User: How can a binder cover exposed hydrophobic side chains while also satisfying nearby charges and a strand's backbone? That is the problem posed by this site on an ArsR family transcriptional regulator from Eubacteriales.

Target: MVHIHNLRDGFPIFKALDSETRIAIVELLANKGPMGMTEIAEELGITAGAITMHMKILAEAGIVCIEPSKGKHGIKKICSATDRKVIIESPCKSN

Starting minibinder: SHNFLDVILRTENLEVKKRHIRAMARIFLKAYKKAEKEGLSEEEKEKEYEKAYKEVVKLVKSQ

Structure prediction before any mutation:
Amino acid sequence: MVHIHNLRDGFPIFKALDSETRIAIVELLANKGPMGMTEIAEELGITAGAITMHMKILAEAGIVCIEPSKGKHGIKKICSATDRKVIIESPCKSN
Amino acid sequence: SHNFLDVILRTENLEVKKRHIRAMARIFLKAYKKAEKEGLSEEEKEKEYEKAYKEVVKLVKSQ
């Protein structure tokens, strides 16, 4: 769960969500469960460099988790959606 | 459940649906960018963030 208690702290979350590609990545993981980073790139038709950049942004926001795992050719990275709830508090208490 | 992404505006108990998520993100990012670019005081930042939040509430309710 991602809880934005103060909007000043929301930048990583909103940066991560300002991309149709990153929204598509999160949707894919939510529907299909954990996937290799290469598998995600192939599914979405994007480059290895692009998926690496997108996953870093999503991981910094806490929206995905990236775990190293043994693969056929060394270490591969398994990506999964975290707790898929983002709670945003109103900044104004005075109302 | 297997929702794509549950985004909740806590005070309004209002879900931000998938079709609005990017637009919501852009509204908040614009507020951050303005605050940095114009060197806003902490008080001015709070007003900008409140304004952005209200814009998002309006967006989500506009259906």

Expert: The binder pairs its strand with target R84, V86 and I88, and lays its first helix across target F14, L17 and D18. All structures and binding outcomes here are computed, not measured.

User: Gain, loss or no change from V7W, F28N and L29K in the binder?

Expert: A large predicted loss, with no reliable pose. Binder V7 originally touches target V86, while binder F28 and L29 cover target L7, F11 and F14. Polar replacements probably suit that patch poorly, though the bulky tryptophan may contribute.

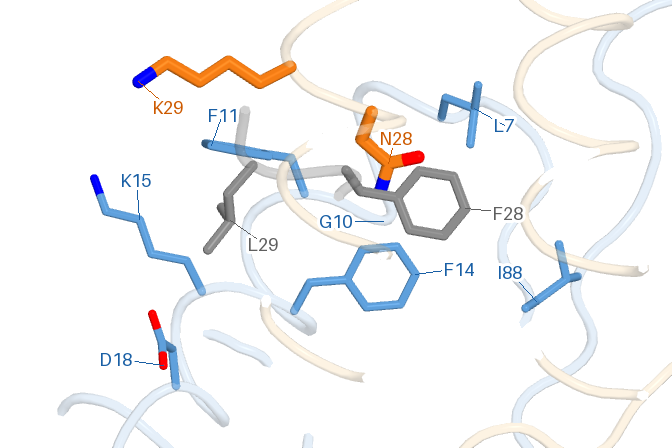
F28N and L29K near target L7, F11 and F14, with old side chains gray, new ones orange and target residues blue. Each close-up shows one of several predicted models, with close polar atoms joined by dashes; some don't hold up in repeat predictions, and the text doesn't count them.

User: How would you characterise F4M with V7L?

Expert: Essentially unchanged predicted binding. Binder M4 keeps target I23 and E27 but loses V26, while binder L7 adds target L17. These hydrophobic swaps seem tolerated, and the start remains the current lead.

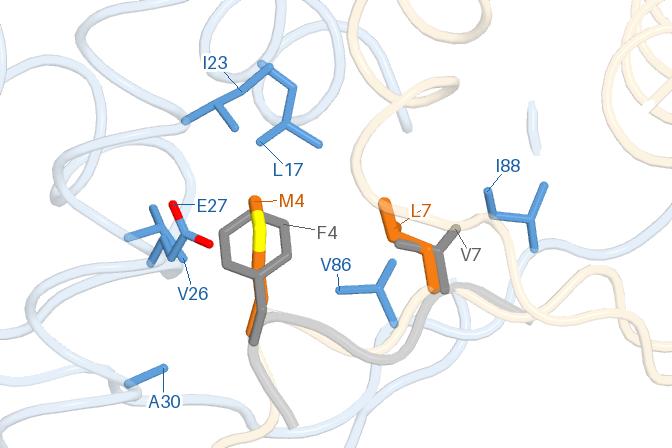
F4M and V7L beside target L17, I23, E27 and V86.

User: Is the R10M, F28N variant predicted to bind more strongly?

Expert: No, more weakly. Both positions keep their partners, but binder L29 loses target F14, and a backbone bond to target R84 disappears. Asparagine may be a poor cover for hydrophobic target L7 and F14.

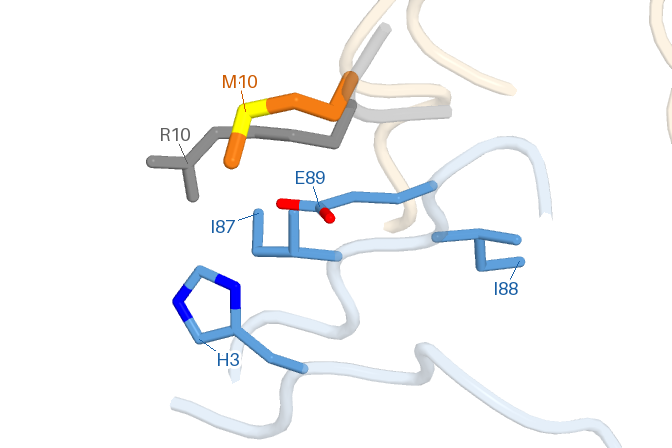
R10M beside target I87, I88 and E89.

User: Which direction does binding move with V7A and R22K?

Expert: Sharply downward in the prediction, and the pose shifts. Alanine loses target V86, while lysine lacks arginine's salt bridges to target D18 and E20. Either loss could matter.

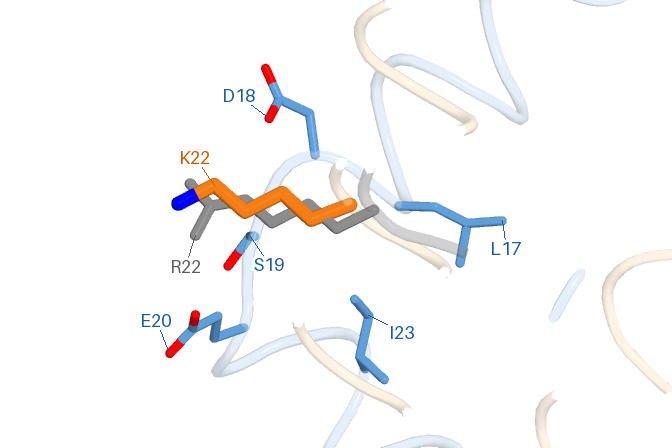
R22K near target D18 and E20.

User: In the model, do F28G and L29F tighten or loosen the complex?

Expert: They loosen it greatly, leaving no dependable pose. Glycine removes the ring against target L7 and F14 and may destabilise the helix; phenylalanine next door apparently cannot compensate.

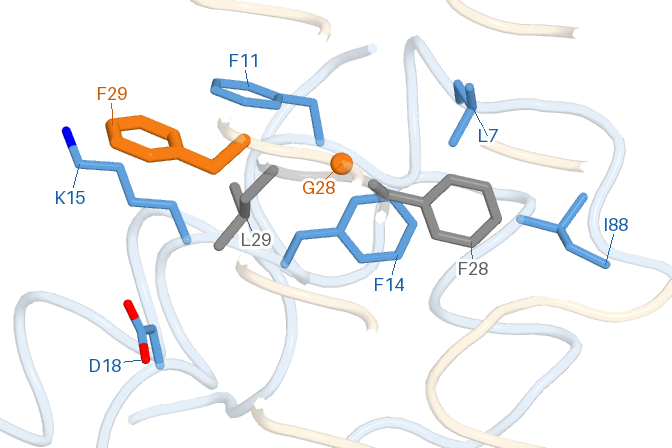
F28G and L29F near target L7, F11 and F14.

User: Is there a gain or loss from V7T, A25G and E42L?

Expert: A large computed loss, with a shifted pose. Threonine loses target V86, and leucine gives up the salt bridge to target R8. Binder A25 nestles against target F14, L17 and D18, whereas glycine only grazes F14.

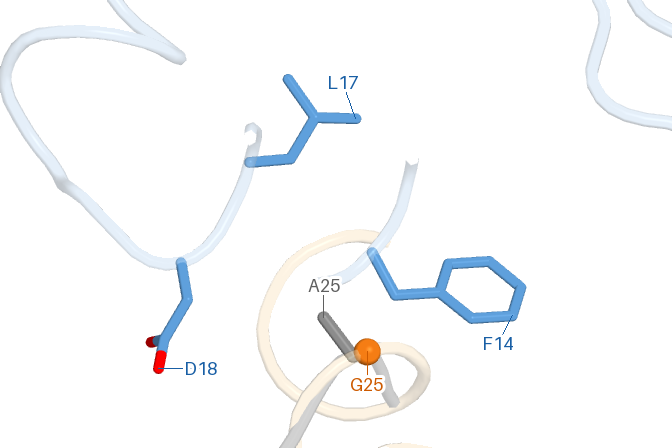
A25G near target F14, L17 and D18.

User: What is the binding outcome of N3Y, F4L and L9Q?

Expert: Severely impaired, as modelled. Tyrosine finds target K85, but binder position 4 leaves target I23, V26 and E27, and glutamine leaves target I88. Strand pairing also frays, perhaps because this hydrophobic packing supports it.

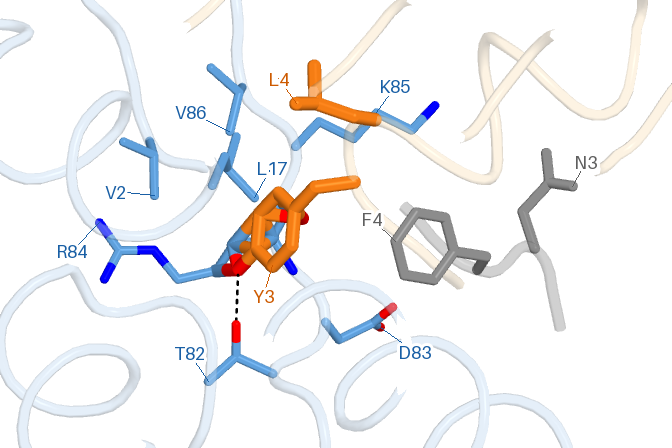
F4L and N3Y near target R84, K85 and V86, with the old binder laid onto the new pose.

User: Is stronger binding expected with S1D, D6H and R22H?

Expert: No, it appears weaker. Binder position 1 stays peripheral, and H6 keeps its backbone bonds but loses target K85. Binder H22 trades salt bridges for hydrogen bonds to target D18 and E20, plausibly a poorer match for two acids.

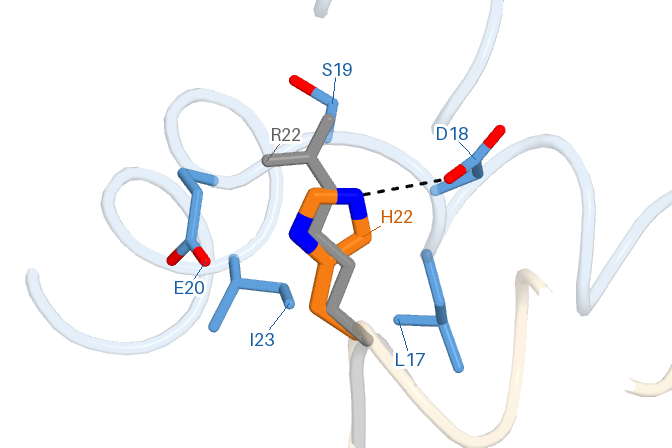
R22H beside target D18, S19, E20 and I23.

User: Which way does binding go with H2N and R10K?

Expert: Steeply downward, by prediction. The binder shifts, position 10 loses target I87 through E89, and binder F4 leaves its patch. The contacts do not explain why such mild changes move so much.

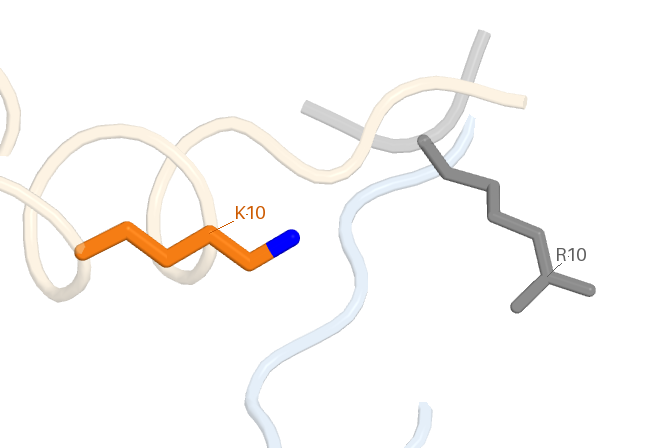
R10K with the old binder laid onto the new pose and no target residue close enough to draw.

User: Do D6S, A25E and F28M tighten or loosen the modelled complex?

Expert: They loosen it greatly, and no credible pose emerges. Glutamate may crowd alanine's niche and repel target D18, but the accompanying changes prevent singling it out.

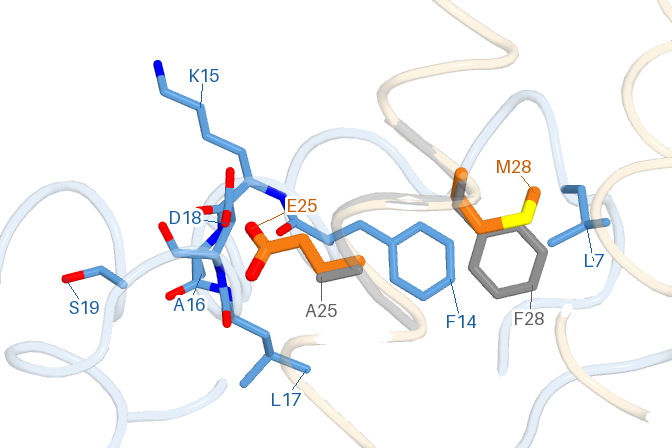
A25E and F28M near target F14, L17 and D18, with the variant laid onto the earlier pose.

User: Gain, loss or neither from N3V, F4D and R10S?

Expert: A large predicted loss. Binder positions 4 and 10 disengage, and V3 takes over backbone bonding to target I88, suggesting a slipped strand. Aspartate probably suits phenylalanine's place beside target I23, V26 and E27 poorly.

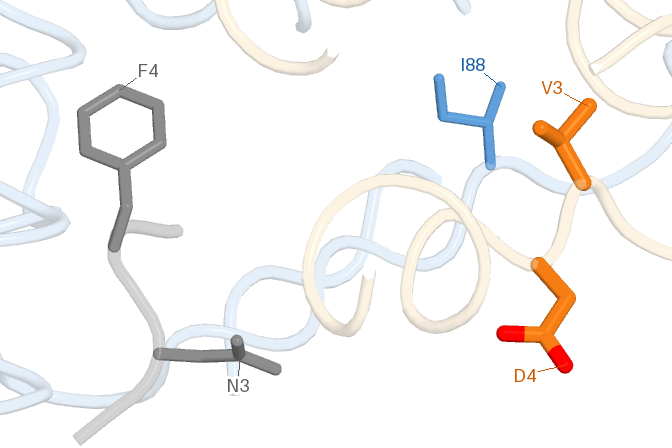
F4D and N3V near target I88, with the old binder laid onto the new pose.

User: How does binding fare with S1M and A25M?

Expert: It is impaired in the model. Binder M1 reaches target D83, and binder M25 keeps target F14 and L17, but binder I21, L29 and Y32 lose contacts. The longer side chain may wedge the helix outward.

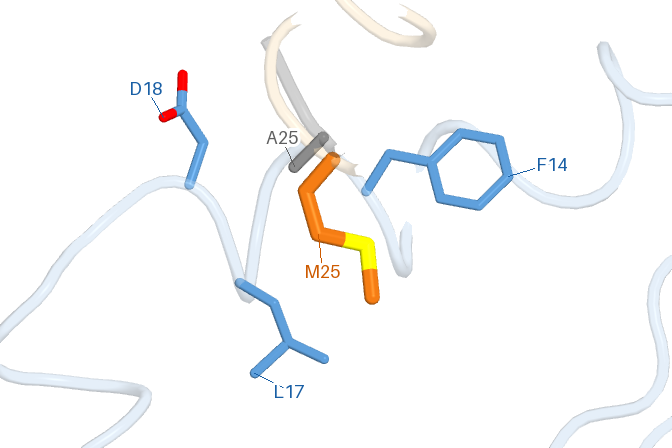
A25M beside target F14, L17 and D18.

User: Is the L5Q, A25G variant predicted to bind more strongly?

Expert: No, far more weakly. Glutamine bonds to the backbone of target R84 but abandons leucine's packing against target L17 and V86. Glycine again only brushes target F14, so both changes remove nonpolar contact.

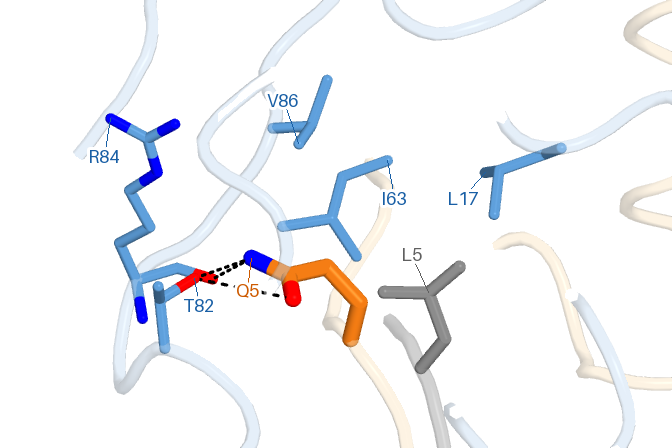
L5Q near target L17, R84 and V86.

User: Where does binding move with R10D and I21V?

Expert: Nowhere much; the prediction stays flat. Aspartate sits near like-charged target E89 but retains the backbone bond to target I88. Valine keeps target L17 and adds I23, possibly offsetting the repulsion. The start is still the current lead.

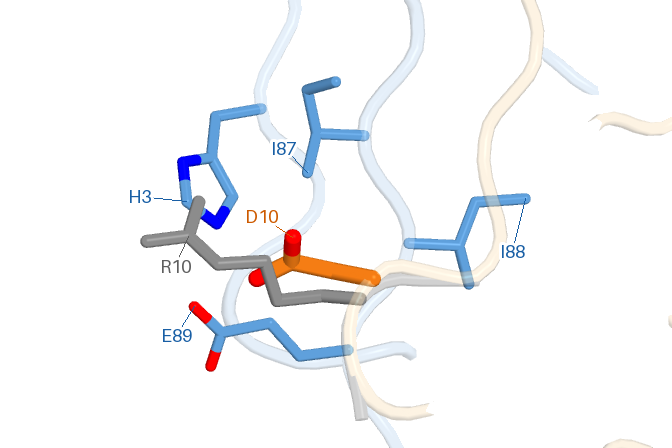
R10D beside target I87, I88 and E89.

User: Do R10K, E36V and Y49F tighten or loosen the complex?

Expert: They tighten the modelled complex, and this variant becomes the current lead. Lysine holds its place this time, adding a salt bridge to target E89. On the second helix, binder F49 keeps target L7, loses R8 and gains H5, N6, I88 and P91. Binder V36 makes no lasting contact. Charge pairing and broader packing may both help, but neither is isolated.

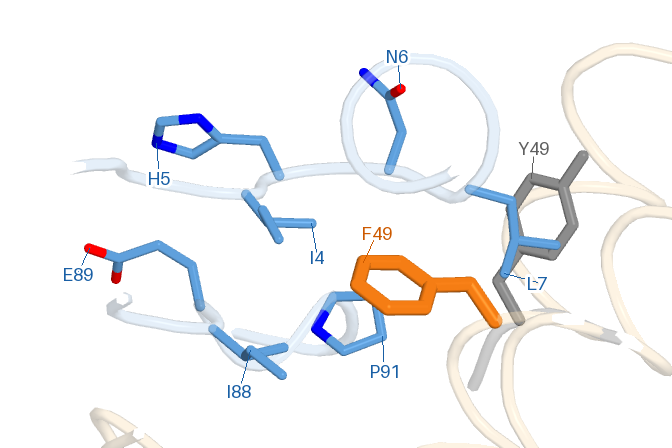
Y49F among target H5, N6, L7, I88 and P91.

User: Gain or loss from V7A, K45F and E46R?

Expert: A large predicted loss against the current lead. Alanine touches target V86 instead of I88, while binder F45 and R46 settle against target L7 and P91. These contacts leave the drop unexplained, though both variants containing V7A fare badly.

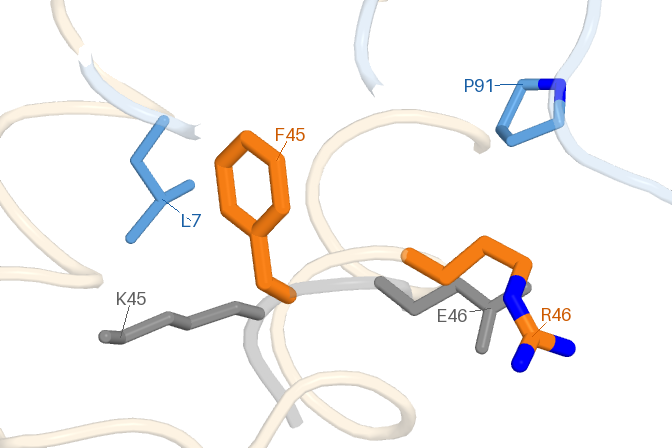
E46R and K45F near target L7 and P91.

User: How would you describe the outcome of T11N and K33L?

Expert: Improved predicted binding, so both changes join the current lead. Binder N11 keeps threonine's contact with target S90 and adds a hydrogen bond to its backbone, perhaps securing the loop. Binder position 33 stays off the interface, though an indirect contribution is possible.

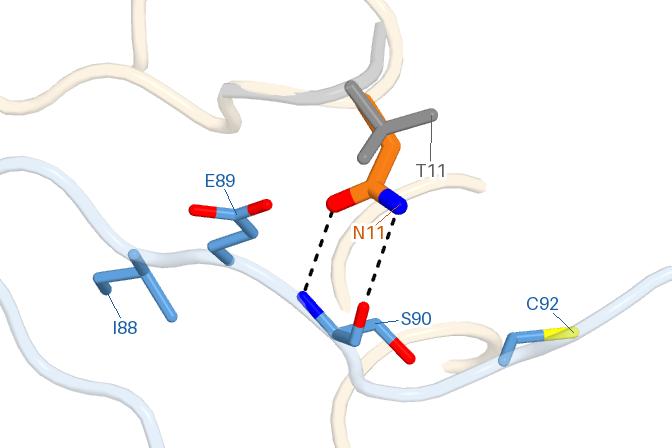
T11N near target E89, S90 and C92.

User: Is the D6E, F49Y variant expected to bind more strongly?

Expert: No, it appears comparable, and the current lead stays. Glutamate preserves aspartate's contacts. Tyrosine adds hydrogen bonds to the backbone of target I4 and E89, while binder N11 loses its bond. Either ring seems acceptable here.

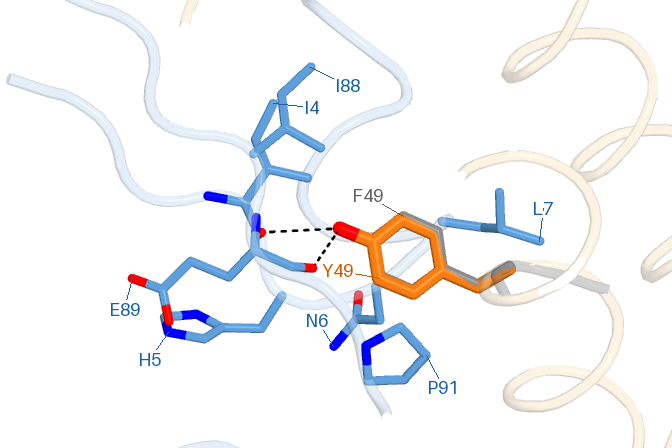
F49Y among target I4, L7, E89 and P91.

User: Which design is best overall, and what does this target want?

Expert: The design carrying R10K, T11N, K33L, E36V and Y49F, which is predicted to bind far better than the start.

Final sequence: SHNFLDVILKNENLEVKKRHIRAMARIFLKAYLKAVKEGLSEEEKEKEFEKAYKEVVKLVKSQ

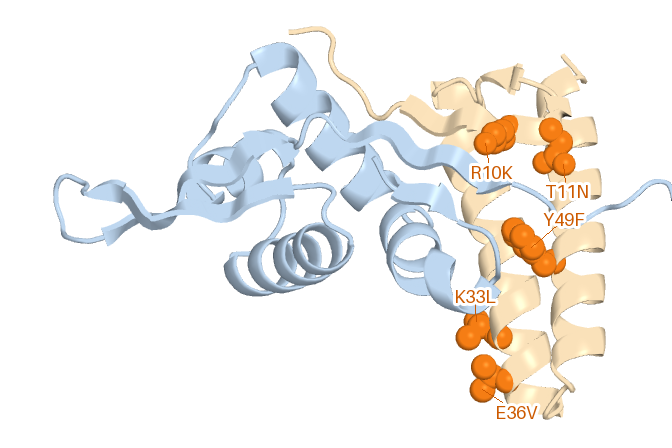
The final complex, with the target pale blue, the binder pale orange and changed side chains as orange spheres.

The predictions favor a binder strand paired with target V86 and I88, supported by sizeable hydrophobic side chains at binder positions 4, 5, 7 and 9. Just beyond it, they favor binder K10 beside target E89 and binder N11 beside target S90, although each arrives alongside other changes.

On the binder's helices, they favor arginine at 22 for target D18 and E20, compact alanine at 25, and hydrophobic F28 and L29 over target F14 and F11. An aromatic ring at binder position 49 suits target L7, I88 and P91.

They disfavor variants that put polar groups at those hydrophobic positions, shrink binder V7 to alanine, replace R22, or make A25 smaller or larger.